# Side-chain swaps in a nanobody against a bacterial nucleotidyltransferase

The target was a bacterial nucleotidyltransferase, possibly a single domain of the full protein.

Target sequence: MKLDLSSFERALAALDRGLVRAAGAPGDEELRDACIQRFEFTFELAWKMLKRRLESDLPNPQEVDTMSYRGLIRTGAEQGLIDNVSAWFVYRDKRNLTSHTYDAAKAQEVFGVLADFARDARTLLQRLTQRGASDA

The site was mostly helical and was approached by a 120-residue nanobody (VHH).

Starting binder sequence: EVQLAESGGGLVEPGGSLRLSCAASGRLSDYPILGWGRQAPGKQRELVATILGETYTDYVDSVKGRFTISRDNAKNTVYLQMNSLKPEDTAVYYCNAVRISGRGRMTSSWGQGTQVTVSS

Computed backbone of the complex, before any changes:
């Protein structure tokens, strides 16, 4: 099965642009909040694409389908798709905070991990792309 | 705090090329966002090129297709390749490094600058 990564790639590109703009305008709360929203979309797409890759690659796709988020990340690491499991747990925790980012302290807390997330998400996208090319 | 030292500036004719280098005193891998700004006489400094992480680059329209930013973490150096130079590119060029703390605070460091002059 060929995995369609285009939405993940577009979302990550938008997050990248937002982070560069925010670096040029420190203290701009609107740019910060836009980056947080782009993180929400990108994070959801990242783990869903990981899940679909694992369902395609592993012998029991129904077992993958019922995995918790933590199970997916650990399995992704076992399959060489994820390097830093603990970082991906942090990203989920920050994703869970995004409903509270009307609070500036919470928004700053989420924003503080977004450069690291963008790097790790790019690595995941590259590996998923490479595995998809191998399917041919 | 990282200290940044630019080199490679000089006098060049229109259409010419220069390669700027920026040596860092600290680990550039700790700085997810690196860039080059420039300041022409009597004007405000403007960012002209930015690199996020290893691969995402962004440029102002006036330099797109002519300037290329790159980083070499092993050499602790960031570069700006400038081709097809125009008199309008005459400025002091500054290297920039941005760190984002876990609390979301951005800290921006700038070098002392290197002069680029484009004239016949």
């Amino acid at each position: 099965m060929k995995l369609d990564l285009s939405s993940f790639e577009r979302a990550l590109a938008a997050l990248d642009r937002g982070l560069v703009r925010a670096a040029g305008a420190p203290g701009d709360e609107e740019l910060r909040d836009a980056c947080i929203q782009r993180f929400e979309f990108t994070f959801e797409l990242a783990w869903k694409m990981l899940k679909r890759r694992l369902e395609s690659d592993l012998p029991n796709p129904q077992e993958v389908d019922t995995m918790s988020y933590r199970g997916l990340i650990r399995t992704g690491a076992e399959q060489g798709l994820i390097d830093n499991v603990s970082a991906w747990f942090v990203y989920r925790d920050k994703r869970n905070l995004t409903s509270h980012t009307y609070d500036a302290a919470k928004a700053q807390e989420v924003f503080g991990v977004l450069a690291d997330f963008a790097r790790d998400a790019r690595t995941l996208l590259q590996r998923l792309t490479q595995r998809g090319a191998s399917d041919a | 705090e990282v200290q940044l030292a630019e080199s490679g500036g000089g006098l060049v004719e229109p259409g010419g090329s220069l390669r700027l280098s920026c040596a860092a005193s600290g680990r550039l891998s700790d700085y997810p966002i690196l860039g080059w700004g420039r300041q022409a006489p009597g004007k405000q400094r403007e960012l002209v090129a930015t690199i996020l992480g290893e691969t995402y680059t962004d440029y102002v329209d006036s330099v797109k297709g002519r300037f290329t930013i790159s980083r070499d973490n092993a050499k602790n150096t960031v570069y700006l390749q400038m081709n097809s130079l125009k008199p309008e590119d005459t400025a002091v060029y500054y290297c920039n490094a941005v760190r984002i703390s876990g609390r979301g605070r951005m800290t921006s460091s700038w070098g002392q600058g290197t002069q680029v002059t484009v004239s016949s």

Numbering ran sequentially along each chain, without an antibody scheme. One side of the site comprised target D16, R17, L19, V20, A22, A23 and G24, with loop residues P26 and G27. The other comprised target Q108, E109, F111, G112, A115 and R122.

Each design was made from the running best and compared with it. All structures and binding effects were computed estimates that would need confirming by experiment.

## 1. S101->R

There was reason to expect that S101->R would make binding much weaker. Binder S101, in CDR3, had only grazed target G112, and with arginine the binder could not be placed reliably. So slight a contact did not explain the loss, although the added positive charge may have been unwelcome.

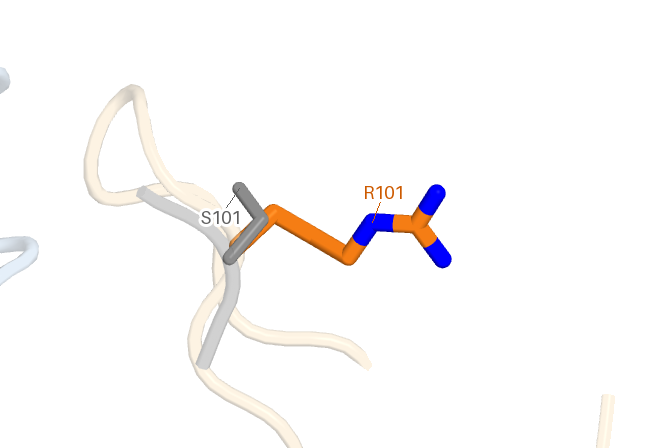
S101->R, with the old side chain gray and the new one orange; target residues, blue in close-ups, were too distant to draw. In every panel, a dashed line is a polar contact in that particular model; only those that persist from model to model count as bonds in the text.

## 2. I33->Y

Applied to this binder, I33->Y was predicted to be highly detrimental to binding. In CDR1, I33 had rested against target A23, whereas the tyrosine variant had no dependable modelled position. Alanine lets a partner come close to the helix, which probably left too little room for an aromatic ring.

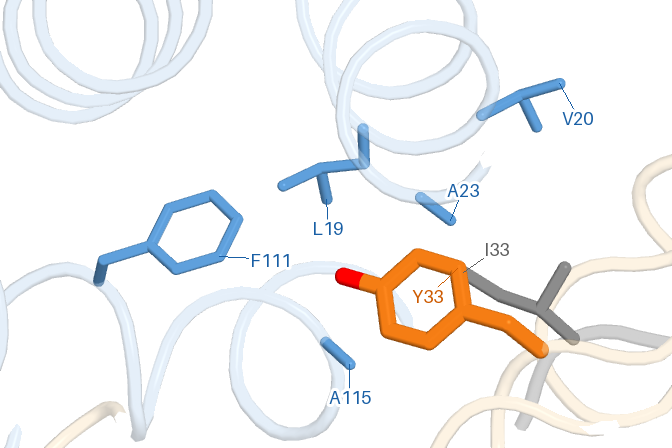
I33->Y beside target L19, V20, A23, F111 and A115.

## 3. M106->V

Under M106->V, predicted affinity fell sharply. The CDR3 methionine had lain across target A22, A23 and F111, bridging both sides of the site. With valine the docking became uncertain, plausibly because a short, branched side chain could not match methionine's flexible reach.

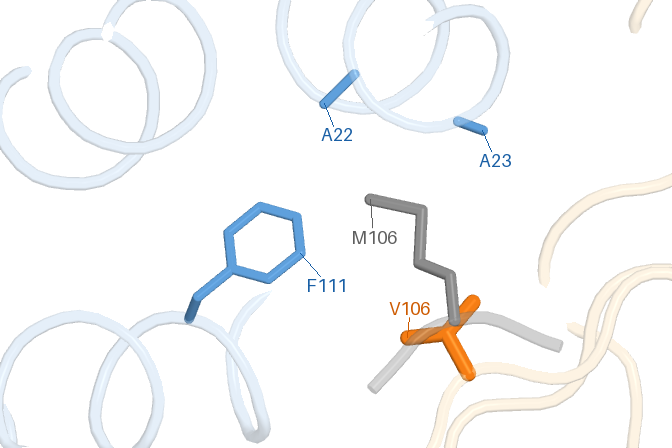
M106->V laid onto the earlier pose, with target A22, A23 and F111.

## 4. I100->W

The computed verdict on I100->W was that binding worsened. Binder I100, in CDR3, had made a hydrophobic contact with target F111. Tryptophan can pair well with phenylalanine, but no convincing complex emerged, suggesting that its bulk was hard to accommodate.

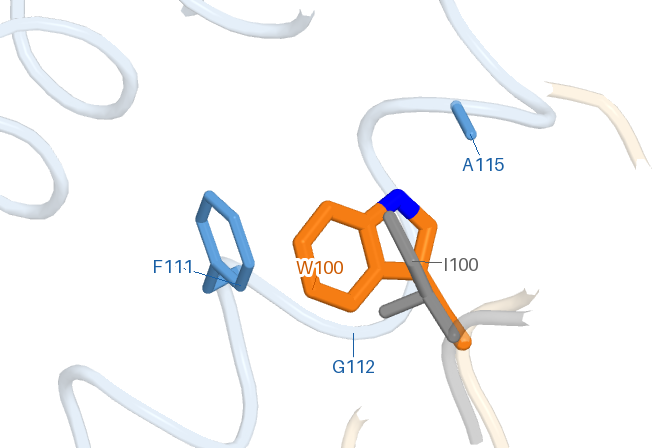
I100->W laid onto the earlier pose, with target F111, G112 and A115.

## 5. I33->L

Carrying I33->L, the binder was predicted to be severely impaired relative to the running best. The contact between I33 and target A23 gave way to an unresolved binding mode. Since leucine matches isoleucine in size and hydrophobicity, shape was the likely cause: its branch sits one carbon farther from the backbone.

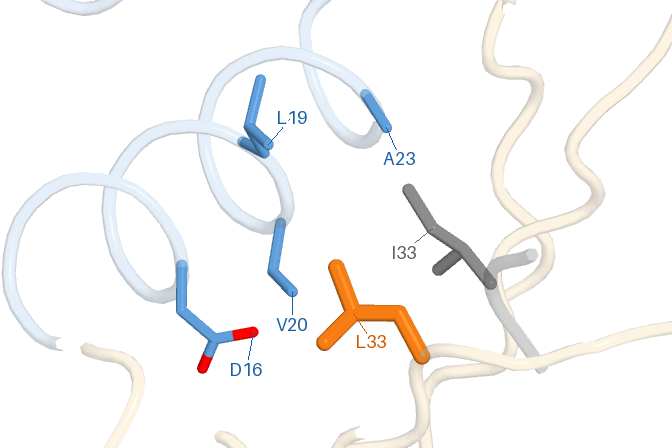
I33->L near target D16, L19, V20 and A23.

## 6. V98->A

V98->A was expected to make binding far weaker. Binder V98, in CDR3, had only brushed target A23, yet the alanine variant could not be docked with confidence. That contact hardly accounted for the loss, so valine may also have supported the loop or neighbouring binder side chains.

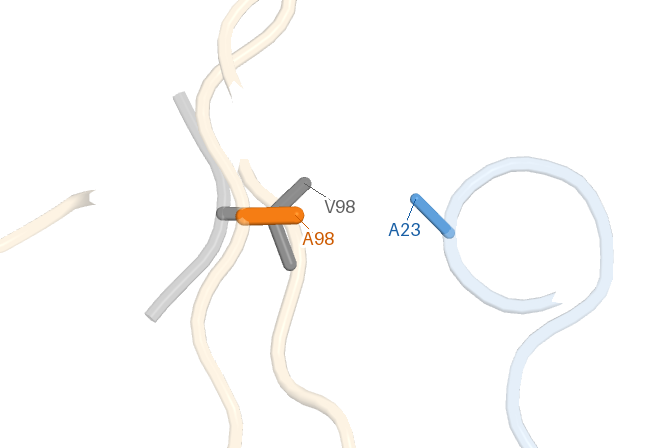
V98->A next to target A23.

## 7. P32->F

In this binder, P32->F was predicted to harm binding greatly. The CDR1 proline had sat against target A115, and the variant's placement was unreliable. Phenylalanine both added bulk opposite a small residue and released proline's backbone constraint, and either could have mattered.

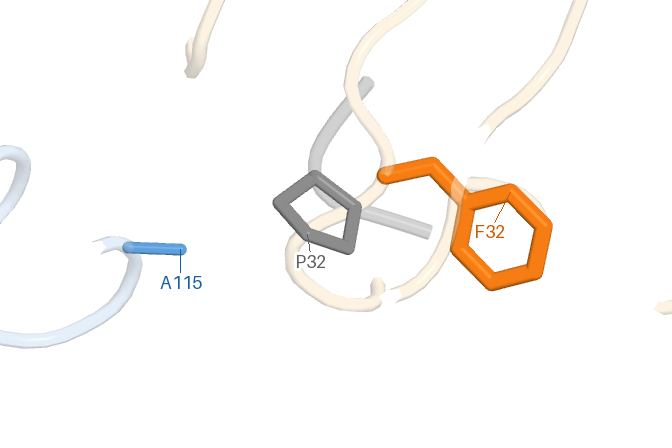
P32->F opposite target A115.

## 8. Y56->W

With Y56->W, modelled affinity dropped steeply. In CDR2, Y56 had covered target D16, R17 and V20, a partly charged, partly nonpolar patch suited to a ring with a polar tip. Tryptophan yielded no trustworthy arrangement, suggesting that aromatic character alone was insufficient.

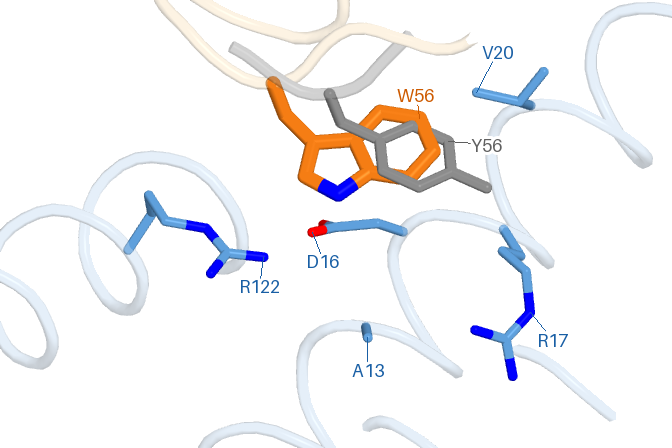
Y56->W among target A13, D16, R17, V20 and R122.

## 9. Y56->H/R99->E

For Y56->H/R99->E, the computed verdict was much poorer binding. Binder Y56 had leaned on target D16, R17 and V20, while R99 in CDR3 had no consistent target partner. The variant's contacts could not be established. Histidine may have covered less surface, or the charge reversal may have disturbed CDR3, but the effects were inseparable.

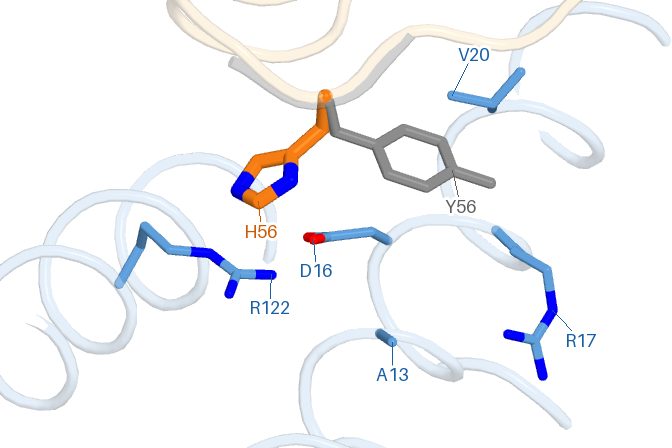
Y56->H laid onto the earlier pose, with target A13, D16, R17, V20 and R122.

## 10. G102->S/R103->D

Carrying G102->S/R103->D, the binder was predicted to bind better than the running best. In CDR3, S102 kept glycine's light contacts with target Q108, E109 and G112. Binder R103 had skimmed target Q108 and E109, whereas D103 reached only Q108.

These contacts did not explain the gain, particularly as a positive charge near a target glutamate had become negative. An altered loop conformation was possible, but neither swap could be credited alone. Both were carried forward, replacing the starting design as the running best.

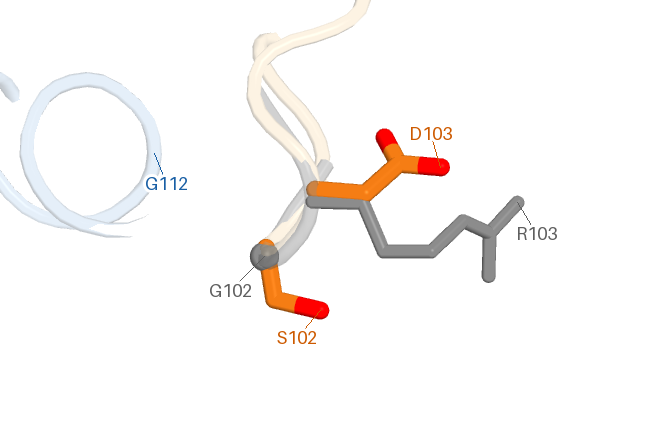
G102->S/R103->D with target G112.

## 11. D58->V

There was reason to expect that D58->V would leave binding about as strong as before. Binder D58, in CDR2, had scarcely reached target V20, and valine settled against it more fully. Binder L52 also regained a contact with target V20 seen in the starting design. The extra nonpolar contact brought no clear benefit, and the swap was not kept.

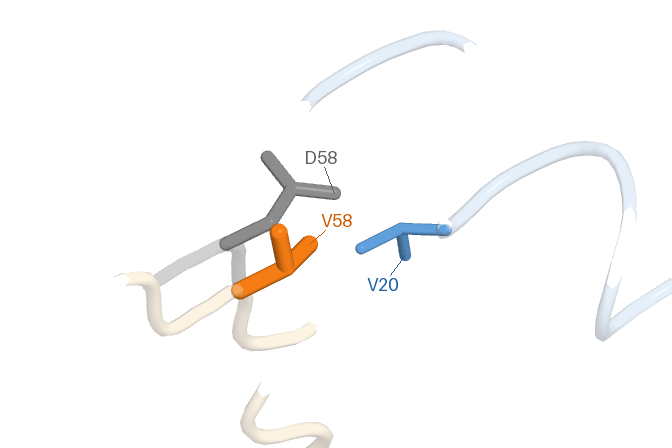
D58->V beside target V20.

## 12. I33->V

Applied to the running best, I33->V was predicted to benefit binding. Valine preserved the CDR1 contact with target A23, and here too binder L52 regained its fit against target V20. Unlike leucine and tyrosine, valine shares isoleucine's beta branch, and being one carbon smaller may have let the surfaces seat more closely. The swap joined the running best.

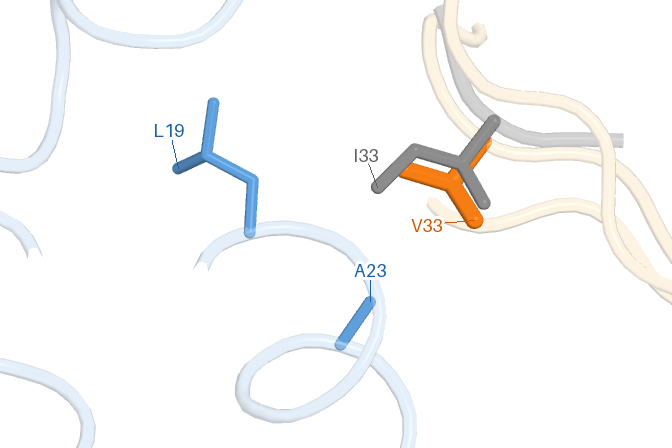
I33->V with target L19 and A23.

## 13. P32->M/G104->T

Under P32->M/G104->T, computed affinity fell a long way. Binder P32 had met target A115, and G104 in CDR3 had formed a backbone-to-backbone hydrogen bond with target Q108. No reliable complex was obtained afterwards. Both swaps removed residues with unusual backbone preferences, so either loop could have been distorted.

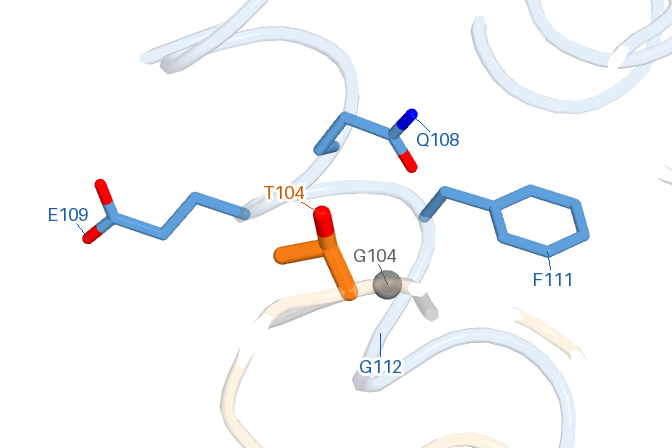
G104->T laid onto the earlier pose, with target Q108, E109, F111 and G112.

## 14. L52->F

The modelled verdict on L52->F was that binding worsened greatly. The CDR2 leucine had nestled among target D16, L19 and V20, while the variant's position was left in doubt. Phenylalanine kept the hydrophobic character, so its larger, flat ring was probably a poor match for this stretch of helix.

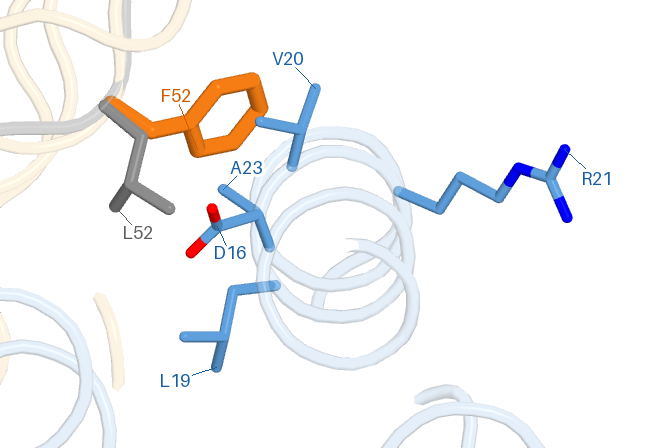
L52->F laid onto the earlier pose, with target D16, L19, V20, R21 and A23.

## 15. Y56->L/I100->Y

Bearing Y56->L/I100->Y, the binder was predicted to bind far less well than the running best. Binder Y56 had engaged target D16, R17 and V20, and binder I100 had met target F111. The variant could not be positioned with any certainty. Losing one ring and adding another were both plausible causes, given designs 4 and 8, but neither swap was isolated.

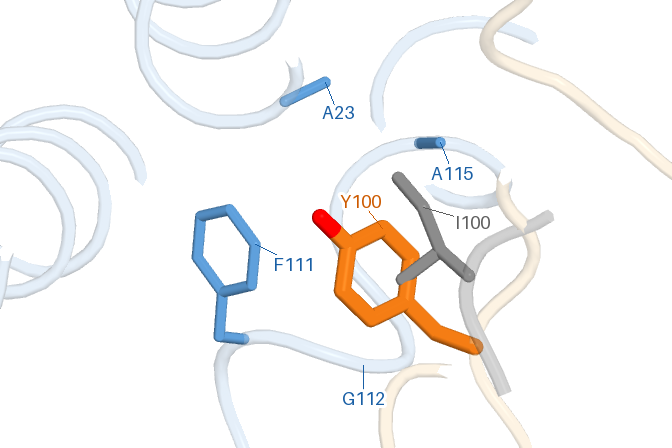
I100->Y near target A23, F111, G112 and A115.

## 16. T50->W

T50->W was expected to weaken binding substantially. In CDR2, T50 had pressed against target V20, and tryptophan left the binding mode undefined. With binder L52 and Y56 gathered around the same valine, there was probably no space for so large a side chain.

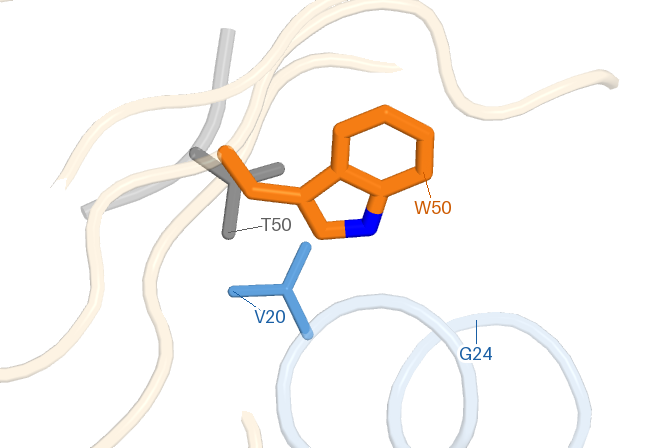
T50->W with target V20 and G24.

## 17. S101->Y

In this binder, S101->Y was predicted to be beneficial for binding. Like serine, the CDR3 tyrosine made only glancing contact with target G112, so the contacts left the gain unexplained. The contrast with arginine suggested that side-chain chemistry mattered more than size here, although the two were tried in different backgrounds. Y101 was carried forward.

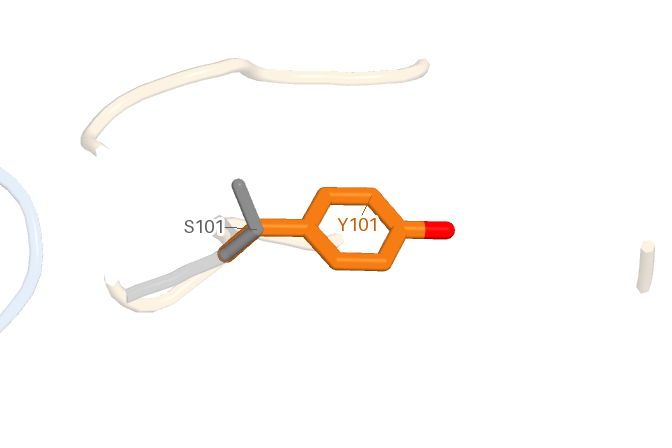
S101->Y, with no target residue near enough to draw.

## 18. G104->P

With G104->P, predicted affinity moved sharply downward. In the running best, G104 had lightly touched target Q108, F111 and G112, and the proline variant found no credible placement. Proline restricts the backbone and lacks an amide hydrogen, so it may have prevented a CDR3 turn that glycine allowed.

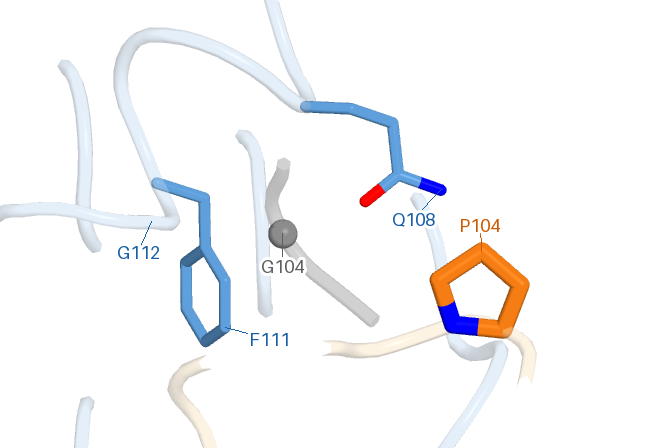
G104->P laid onto the earlier pose, with target Q108, F111 and G112.

## The final design and what the target wanted

The best overall was design 17, carrying I33->V/S101->Y/G102->S/R103->D. It was predicted to bind far better than the starting nanobody, with moderate confidence in the modelled interface.

Final binder sequence: EVQLAESGGGLVEPGGSLRLSCAASGRLSDYPVLGWGRQAPGKQRELVATILGETYTDYVDSVKGRFTISRDNAKNTVYLQMNSLKPEDTAVYYCNAVRIYSDGRMTSSWGQGTQVTVSS

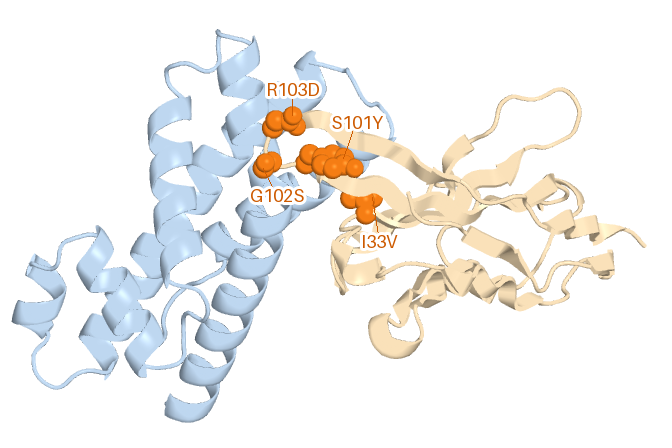
The final complex, with the target pale blue, the binder pale orange and side chains differing from the start as orange spheres.

The predictions favored a close, largely nonpolar fit around target V20, A23 and F111. In the binder's CDR2, that meant a small T50 on target V20, an aliphatic L52 on target D16, L19 and V20, and the Y56 ring over target D16, R17 and V20. In CDR1, it meant a compact P32 on target A115 and a beta-branched residue at 33, preferably valine, on target A23.

In the final CDR3, V98 sat more fully against target A23 than at the start, I100 met target F111, and the long M106 spanned target A22, A23, F111 and now P26. The predictions favored keeping these hydrophobic side chains and glycine at 104. Lightly contacting binder positions 101 to 103 offered room for change, with Y101 and the S102/D103 pair preferred for reasons the contacts did not reveal.

The predictions disfavored new or larger aromatic rings at binder positions 32, 33, 50, 52, 56 and 100, shorter side chains at 98 and 106, leucine at 33, arginine at 101 and proline at 104.